# Mutating a minibinder against a Radical SAM protein

The target was a Radical SAM protein from Bacillota.

Target sequence: MNWSDRPLEELITRAGMLSQNYFARSLTVSAPSQKHYDTGIYQNHRTAFASMSVTGNHCALQCDHCGTKVLEGMTVANSLKRFRDAADTLVANGTDGVLISGGCLEDGSVPLERFVEDIARLKDRGLTVLVHTGLVKRSVAHALKMAGVDQILLDIIGADETIHRVYHLDKTTRDYRESLAILREEGLNAVPHVVVGLHFGALLGEFNALEMIRDERCQQLVIVALMPLPGTPMAGAARVSAEDVARVIAAARIMMPSTPISLGCARPPGPDKLAMEAYAIDCGVQSIAYPLAGTIRYAEAKGYTIHYNEKCCSLLA

Starting binder: SIRRELFDYLKKNYPGYIGTVTYQNHKILYKVFLVYLDDEGISPEIPIPELAKHFIKMLEENQ

Here is the predicted structure of the unmutated complex.
């Protein structure tokens, strides 16, 4: 099917009908404690969920869309001592869960191997543990499975040109498909992320990424809008349109009718943000990270029951 | 239509708020606006200049 040739309203209507067949009329609002979130009715708490970077602010790839800016808000855990100190603090604070993340090596992987025993210890201490891996080798996936990791988060990029130009990574879409296959075969719960407009604000490969996710039988996925960050090569890129985000969400629902879909935490500011979130409601997503108050009103008017979750948007209550 | 008249008025009088909004997104934003009006107890049949002020307020509250 050529998803770009279909009238958007027809796709959204079909996605919404499919969602009603497979899911309760319920929306999870994800508001992890990395950001303050206050709608006037609900305010998140600062200790429910944390994030740690095993590379600190360092990333070998220096991706055009990120430039390591995403890592700056995470607790630095780039040594065993720092990791263990951060873990002790999380446990002492009664934190419910943690995202273990980091920048990538030149091969596209996050260097997790030396931390696996300490990750397992977090699980033993009662935390929910999510891990960003990037591309992953089977040996690392196996170790993460044995450690008891609850979810594996990774971007899935569906165009070779985007992998090369944005991530500066000498890999192909086949490598991303292989990582998904490895995660599935090792019994890990992979939660792929598709960044809409990752190719400098334009659609390139997003629908192929969705096909790979379907083919590898992922049990959920996250759609994220490109957020051009100041100080990166993409700072001046065209903003991804709300229509393009809606089209990718609708395609995901139609390809995978019973698979939970979340709208992730990055969205460009302005009226397109509200439009994008309302489209996600009409497409019947299960979760939106940090939705605007107007979006919650819109969902309630459509008969949705609202649930609040201070965990990562990939954790569906 | 009221929607067309409203967005024409907004484009003329408030271009800084909606100048980047595509014509295709007018329909979804109007649906959100109708919910906003109902929740605030405001009639959607008031004159266009007054509707426009409420629309801008909605955008300012949702930034």
């Amino acid at each position: 099917m050529n998803w770009s040739d279909r009238p958007l309203e027809e796709l959204i209507t079909r996605a919404g009908m499919l969602s009603q067949n497979y899911f309760a009329r319920s929306l999870t609002v994800s508001a992890p404690s990395q950001k303050h979130y206050d709608t006037g009715i609900y305010q998140n708490h600062r200790t429910a969920f944390a994030s740690m970077s095993v590379t600190g602010n360092h990333c070998a790839l220096q991706c055009d869309h990120c430039g390591t800016k995403v890592l700056e808000g995470m607790t630095v855990a780039n040594s065993l001592k720092r990791f263990r100190d951060a873990a002790d603090t999380l446990v002492a604070n009664g934190t419910d869960g943690v995202l273990i993340s980091g920048g990538c090596l030149e091969d596209g992987s996050v260097p997790l191997e030396r931390f696996v025993e300490d990750i397992a210890r977090l699980k033993d201490r009662g935390l929910t543990v999510l891990v960003h891996t990037g591309l992953v080798k089977r040996s690392v996936a196996h170790a993460l499975k044995m450690a008891g990791v609850d979810q594996i988060l990774l971007d899935i990029i569906g165009a070779d040109e985007t992998i090369h130009r944005v991530y500066h990574l000498d890999k192909t879409t086949r490598d991303y498909r292989e990582s998904l296959a490895i995660l599935r075969e090792e019994g890990l719960n992979a939660v792929p992320h598709v960044v809409v407009g990752l190719h400098f604000g334009a659609l390139l490969g997003e629908f192929n990424a969705l096909e790979m996710i379907r083919d590898e039988r992922c049990q959920q996925l996250v759609i994220v809008a490109l957020m051009p960050l100041p100080g990166t090569p993409m700072a001046g890129a065209a903003r991804v349109s709300a229509e393009d985000v809606a089209r990718v969400i609708a395609a995901a629902r139609i390809m995978m009718p019973s698979t939970p879909i979340s709208l992730g935490c990055a969205r460009p500011p302005g009226p397109d943000k509200l439009a994008m979130e309302a489209y996600a409601i009409d497409c019947g997503v299960q979760s939106i990270a940090y939705p605007l108050a107007g979006t919650i009103r819109y969902a309630e008017a459509k008969g949705y029951t609202i649930h609040y979750n201070e965990k990562c948007c990939s954790l569906l209550a | 239509s009221i929607r067309r008249e409203l967005f024409d008025y907004l484009k003329k009088n408030y271009p800084g708020y909606i100048g980047t909004v595509t014509y295709q997104n007018h329909k979804i934003l109007y649906k959100v606006f109708l919910v906003y009006l109902d929740d605030e107890g405001i009639s959607p049949e008031i004159p266009i200049p007054e509707l426009a002020k409420h629309f801008i307020k909605m955008l300012e509250e949702n930034q």

All structures and binding effects here are computed predictions that would need experimental confirmation.

## Round 1: Y36E

Computed for Y36E: far weaker binding to the target. The binder's Tyr36, in helix 2, had only grazed target Arg297, and the glutamate variant could not be placed reliably. So slight a contact does not explain the loss, though the ring may have supported the binder's own fold. The starting design remained the template, the best so far and the base for the next mutation.

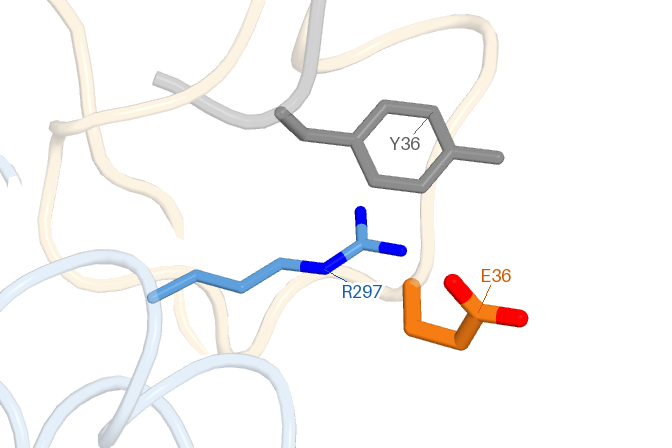
Y36E laid onto the starting pose, with the old side chain gray, the new one orange and target Arg297 blue. In every panel, a dashed line is a polar contact in that particular model; the text goes by what most predictions agree on, which may be fewer bonds.

## Round 2: D39L

The D39L variant was predicted to bind about as strongly as the template. Binder Asp39 had formed a salt bridge with target Arg297, and leucine packed against that arginine instead. Elsewhere, binder Thr22 and Asn25 lost their hydrogen bonds to target Glu243. The salt bridge seemed replaceable, but the mutation was not kept.

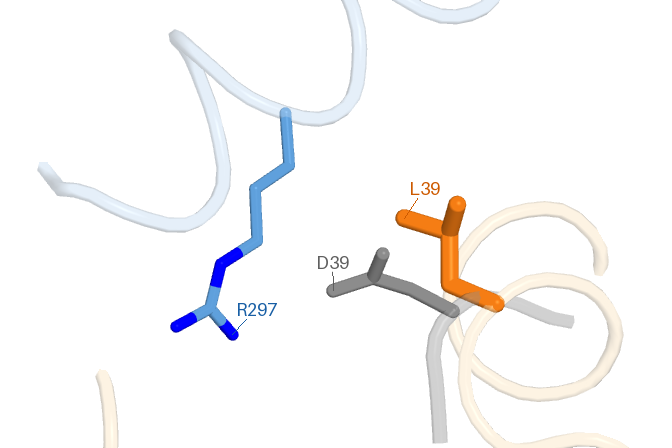
D39L beside target Arg297.

## Round 3: I18V/N25M

Swapping in I18V/N25M gave a stronger predicted binder. In helix 2, binder Asn25 had hydrogen-bonded to target Glu243, Asp272 and Tyr279. Methionine made a backbone hydrogen bond to Glu243 and lay against target Asp272 and Ala275. Binder position 18, in a loop, had no steady target contact before or after. Position 25 was the visible change at the interface, but neither mutation was tested alone. The pair became the new template.

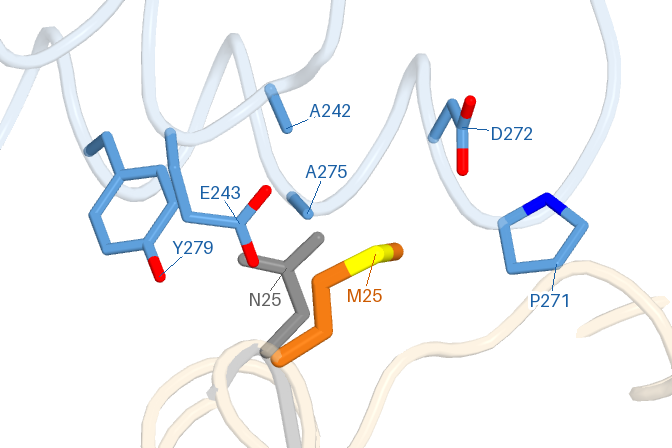
N25M among target Glu243, Asp272, Ala275 and Tyr279.

## Round 4: M25D

For predicted binding, M25D was inconsequential. Aspartate gave up methionine's packing and gained a hydrogen bond to target Tyr279, while sitting near the like charges of target Glu243 and Asp272. The tie suggested that this spot did not require a hydrophobic side chain. Met25 stayed in the template.

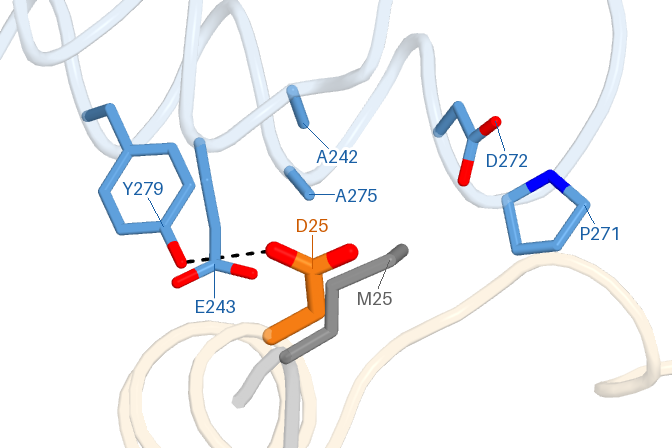
M25D near target Glu243, Asp272 and Tyr279.

## Round 5: K27Y

Computed for K27Y: essentially unaltered binding. Binder Lys27 had both packed against target Glu9 and formed a salt bridge with it, and tyrosine preserved only the packing. That charge pair, too, appeared dispensable. The template did not change.

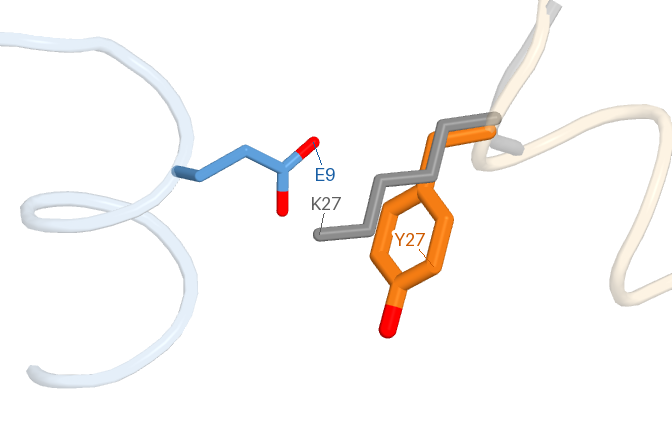
K27Y next to target Glu9.

## Round 6: M25T/H26Q

The M25T/H26Q variant was expected to bind about as well as the template. Threonine retained the backbone hydrogen bond to target Glu243 and added another bond to it, perhaps offsetting the loss of methionine's packing. Binder position 26 made no lasting target contact as either residue. Neither mutation was carried forward.

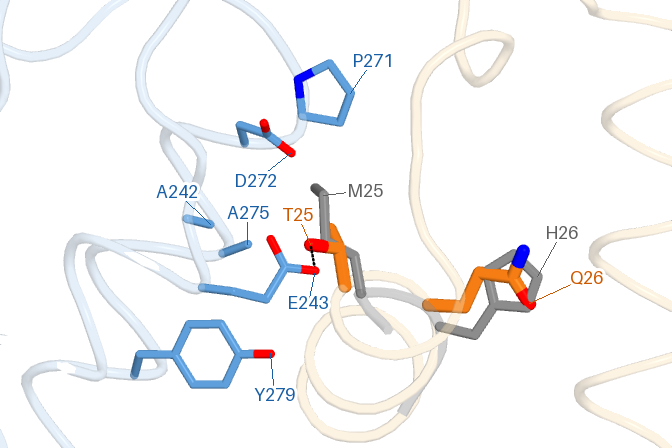
M25T/H26Q with target Glu243, Asp272 and Ala275.

## Round 7: L29Y/Y36F

With L29Y/Y36F swapped in, the design ended up a far weaker predicted binder. Binder Leu29, in helix 2, had rested on target Leu274 and Ala275. Tyrosine lost Leu274, packed against target Pro271 and Ala275, and hydrogen-bonded to the backbone of target Pro271 and Asp272. Binder Val21 lost its own contact with Pro271, so the larger ring may have crowded its neighbors. Binder Phe36 had no steady target contact but could have shared the blame. Both mutations were dropped.

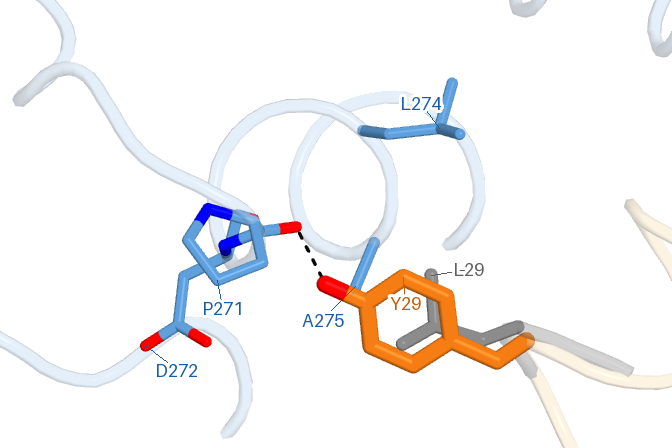
L29Y against target Pro271, Asp272, Leu274 and Ala275.

## Round 8: N62L

For modelled binding, N62L was harmful. Asn62, in the binder's C-terminal loop, had touched target Leu292 and hydrogen-bonded to the backbone of target Gly294. Leucine kept the first contact and reached target Leu274, but lost the hydrogen bond. The added hydrophobic contact apparently could not replace it, and the template kept Asn62.

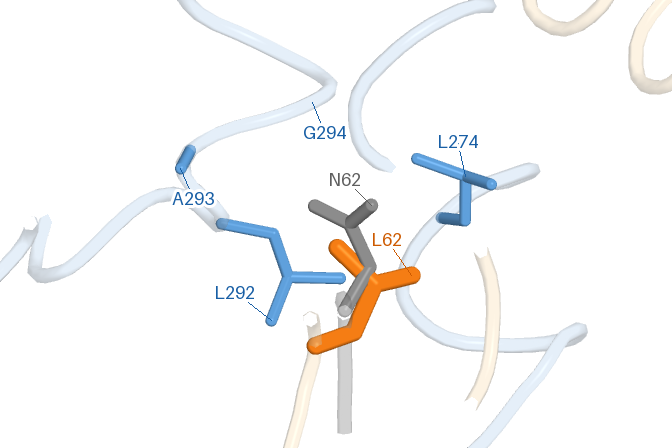
N62L beside target Leu274, Leu292 and Gly294.

## Round 9: V32I/N62Q

Computed for V32I/N62Q: weaker binding. Binder Ile32 held valine's contacts with target Leu274 and Tyr298 and added Ala278, while binder Gln62 preserved both of asparagine's interactions. Elsewhere, binder Met25 came off target Ala275, and binder Glu40 lost its salt bridge to target Arg297. One extra carbon at either site may have nudged the fit, though the contacts did not settle the cause. The pair was discarded.

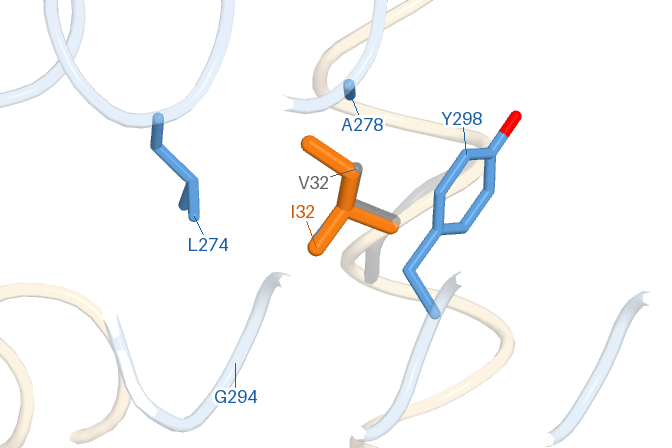
V32I among target Leu274, Ala278 and Tyr298.

## Round 10: I28M/V35I

The I28M/V35I variant was predicted to bind far less strongly. Binder Met28 touched the same target residues as isoleucine had: Ala275, Ala278 and Tyr279. Binder Ile35 kept target Tyr298 and Ala301 but lost Arg297. These modest changes did not account for so large a drop, although side-chain shape may have mattered where helix met helix. The template stood.

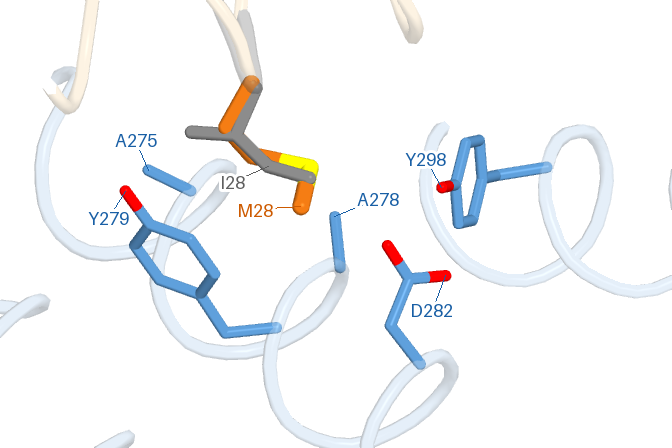
I28M facing target Ala275, Ala278 and Tyr279.

## Round 11: L59Q/N62L

Swapping in L59Q/N62L left a much weaker predicted binder. Binder Leu62 again traded the hydrogen bond to target Gly294 for more packing. Binder position 59, in helix 3, only brushed target Pro271 and Leu274 as either residue. The drop exceeded that of N62L alone, hinting that a polar residue at 59 carried its own cost, perhaps within the binder's fold. Neither mutation was kept.

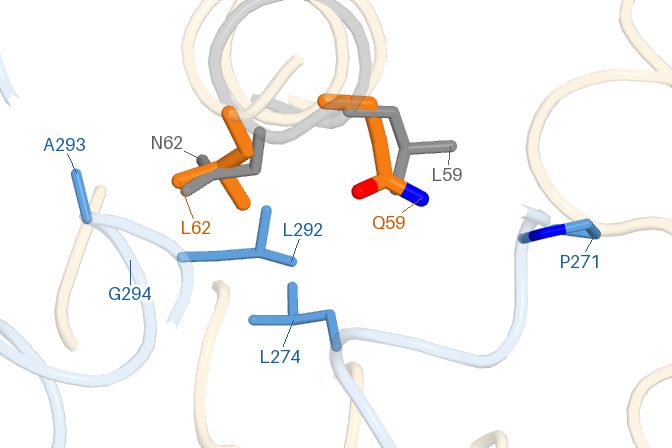
L59Q/N62L with target Pro271, Leu274, Leu292 and Gly294.

## Round 12: Y17R/L29V

For computed binding, Y17R/L29V was very harmful. The shorter Val29 on the binder still met target Ala275 but no longer reached Leu274. Binder loop position 17 skimmed target Pro271 both before and after, while binder Val21 lost its hold on that proline. Losing Leu274 was a plausible cause, though the arginine could also have contributed. The template was retained.

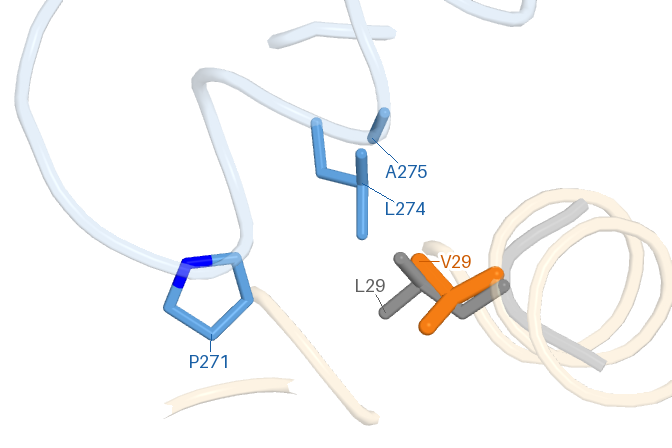
L29V near target Pro271, Leu274 and Ala275.

## Round 13: E61Y/N62L

Computed for E61Y/N62L: weaker binding. Binder Glu61, in helix 3, had made glancing contact with target Arg297, and tyrosine found no steady partner. Binder Leu62 packed against target Leu274, Leu292, Ala293 and Gly294, but again lacked the hydrogen bond. The result resembled N62L alone, suggesting that E61Y mattered little. Both were set aside.

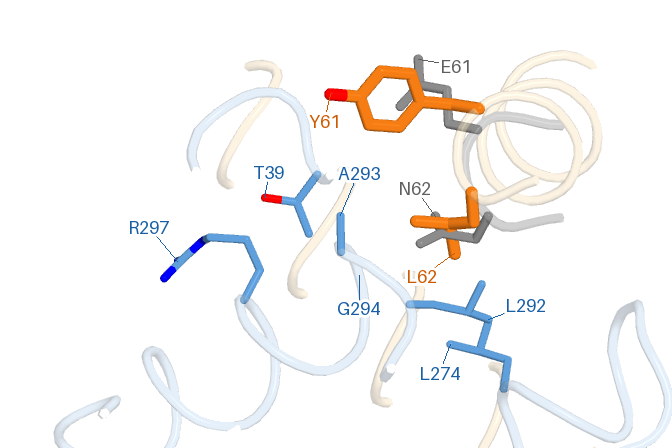
E61Y/N62L with target Leu274, Leu292, Gly294 and Arg297.

## Round 14: L29W/L59M

The L29W/L59M variant was expected to bind much less strongly. Binder Trp29 kept target Ala275 but exchanged Leu274 for Pro271. Binder Met59 also settled against that proline, and binder Val21 lost contact with it. This echoed the other replacements of Leu29, although each had come with a second mutation. The template stayed as it was.

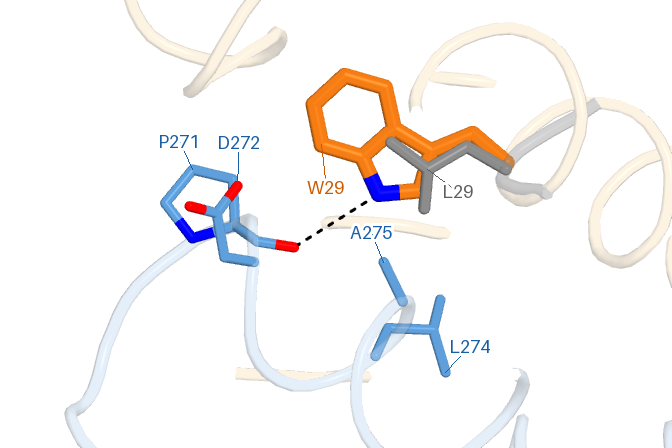
L29W against target Pro271, Leu274 and Ala275.

## Round 15: Q24E

Swapping in Q24E produced a stronger predicted binder. Like glutamine, binder Glu24 in helix 2 packed against target Glu243 and made a backbone hydrogen bond to target Tyr279. Its new charge sat near target Glu9, normally an unfavorable pairing, so its own contacts did not explain the gain. A small shift in fit may have helped, since binder Met25 picked up target Ala242 and Pro271, and binder Asn62 reached target Leu274. Q24E joined the template.

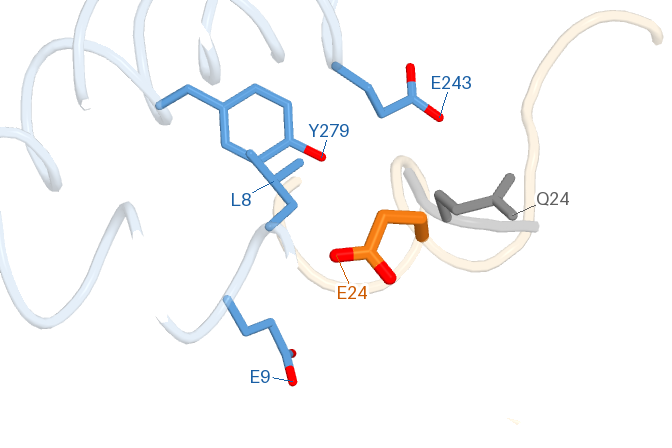
Q24E among target Glu9, Glu243 and Tyr279.

## Round 16: K31S

For predicted binding, K31S was harmful. Binder Lys31, in helix 2, had formed a salt bridge with target Asp282 and both packed against and hydrogen-bonded to target Tyr298. Serine scarcely reached that ring. Lysine's length and charge were apparently worth more than any repulsion from nearby target Lys302, and it stayed.

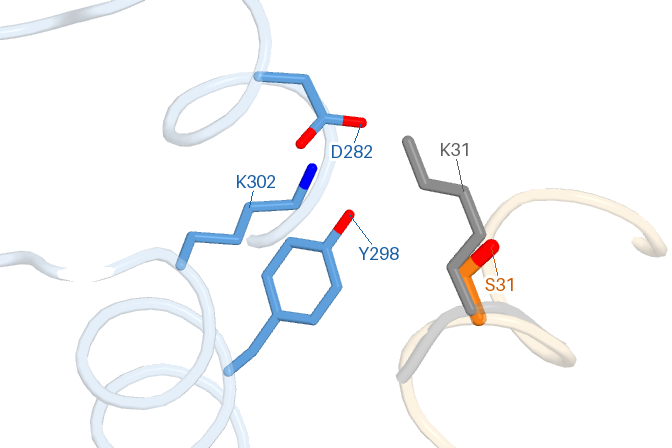
K31S with target Asp282, Tyr298 and Lys302.

## The final design: I18V/Q24E/N25M

The best design carried I18V/Q24E/N25M. It had a confidently modelled interface and was predicted to bind far more strongly than the start.

Final sequence: SIRRELFDYLKKNYPGYVGTVTYEMHKILYKVFLVYLDDEGISPEIPIPELAKHFIKMLEENQ

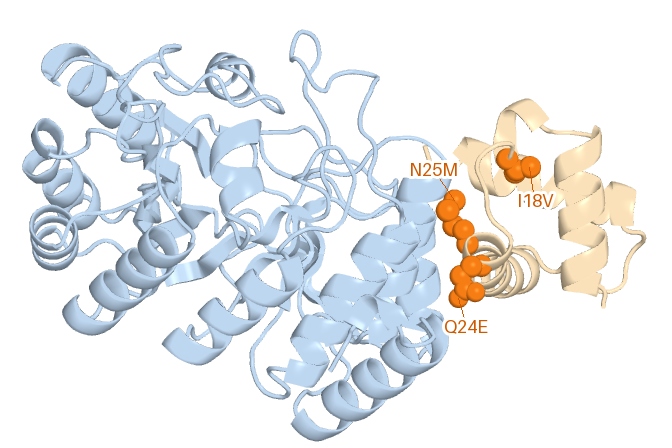
The final complex, with the target pale blue, the binder pale orange and the I18V/Q24E/N25M side chains as orange spheres.

## What this target wants from a binder

The predictions favored a closely fitted aliphatic face on binder helix 2, with Ile28, Leu29, Val32 and Val35 covering target Leu274, Ala275, Ala278, Tyr279, Tyr298 and Ala301. Every variant that altered this face fared worse, though all were double mutants. At position 29, only leucine among the residues tried reached target Leu274.

Two polar anchors on the binder were also favored: the long, positive Lys31 for target Asp282 and Tyr298, and the short amide of Asn62 for the backbone of target Gly294. Glutamate was preferred to glutamine at binder position 24. Met25 arrived together with Val18, and aspartate or threonine there did about as well. The salt bridges from binder positions 27 and 39 could each give way to packing.

The predictions argued against resizing the aliphatic face, shortening Lys31 to serine or trading Asn62's hydrogen bond for hydrophobic contact. They also disfavored glutamate in place of binder Tyr36, and probably glutamine in place of binder Leu59, even though those residues made little contact with the target.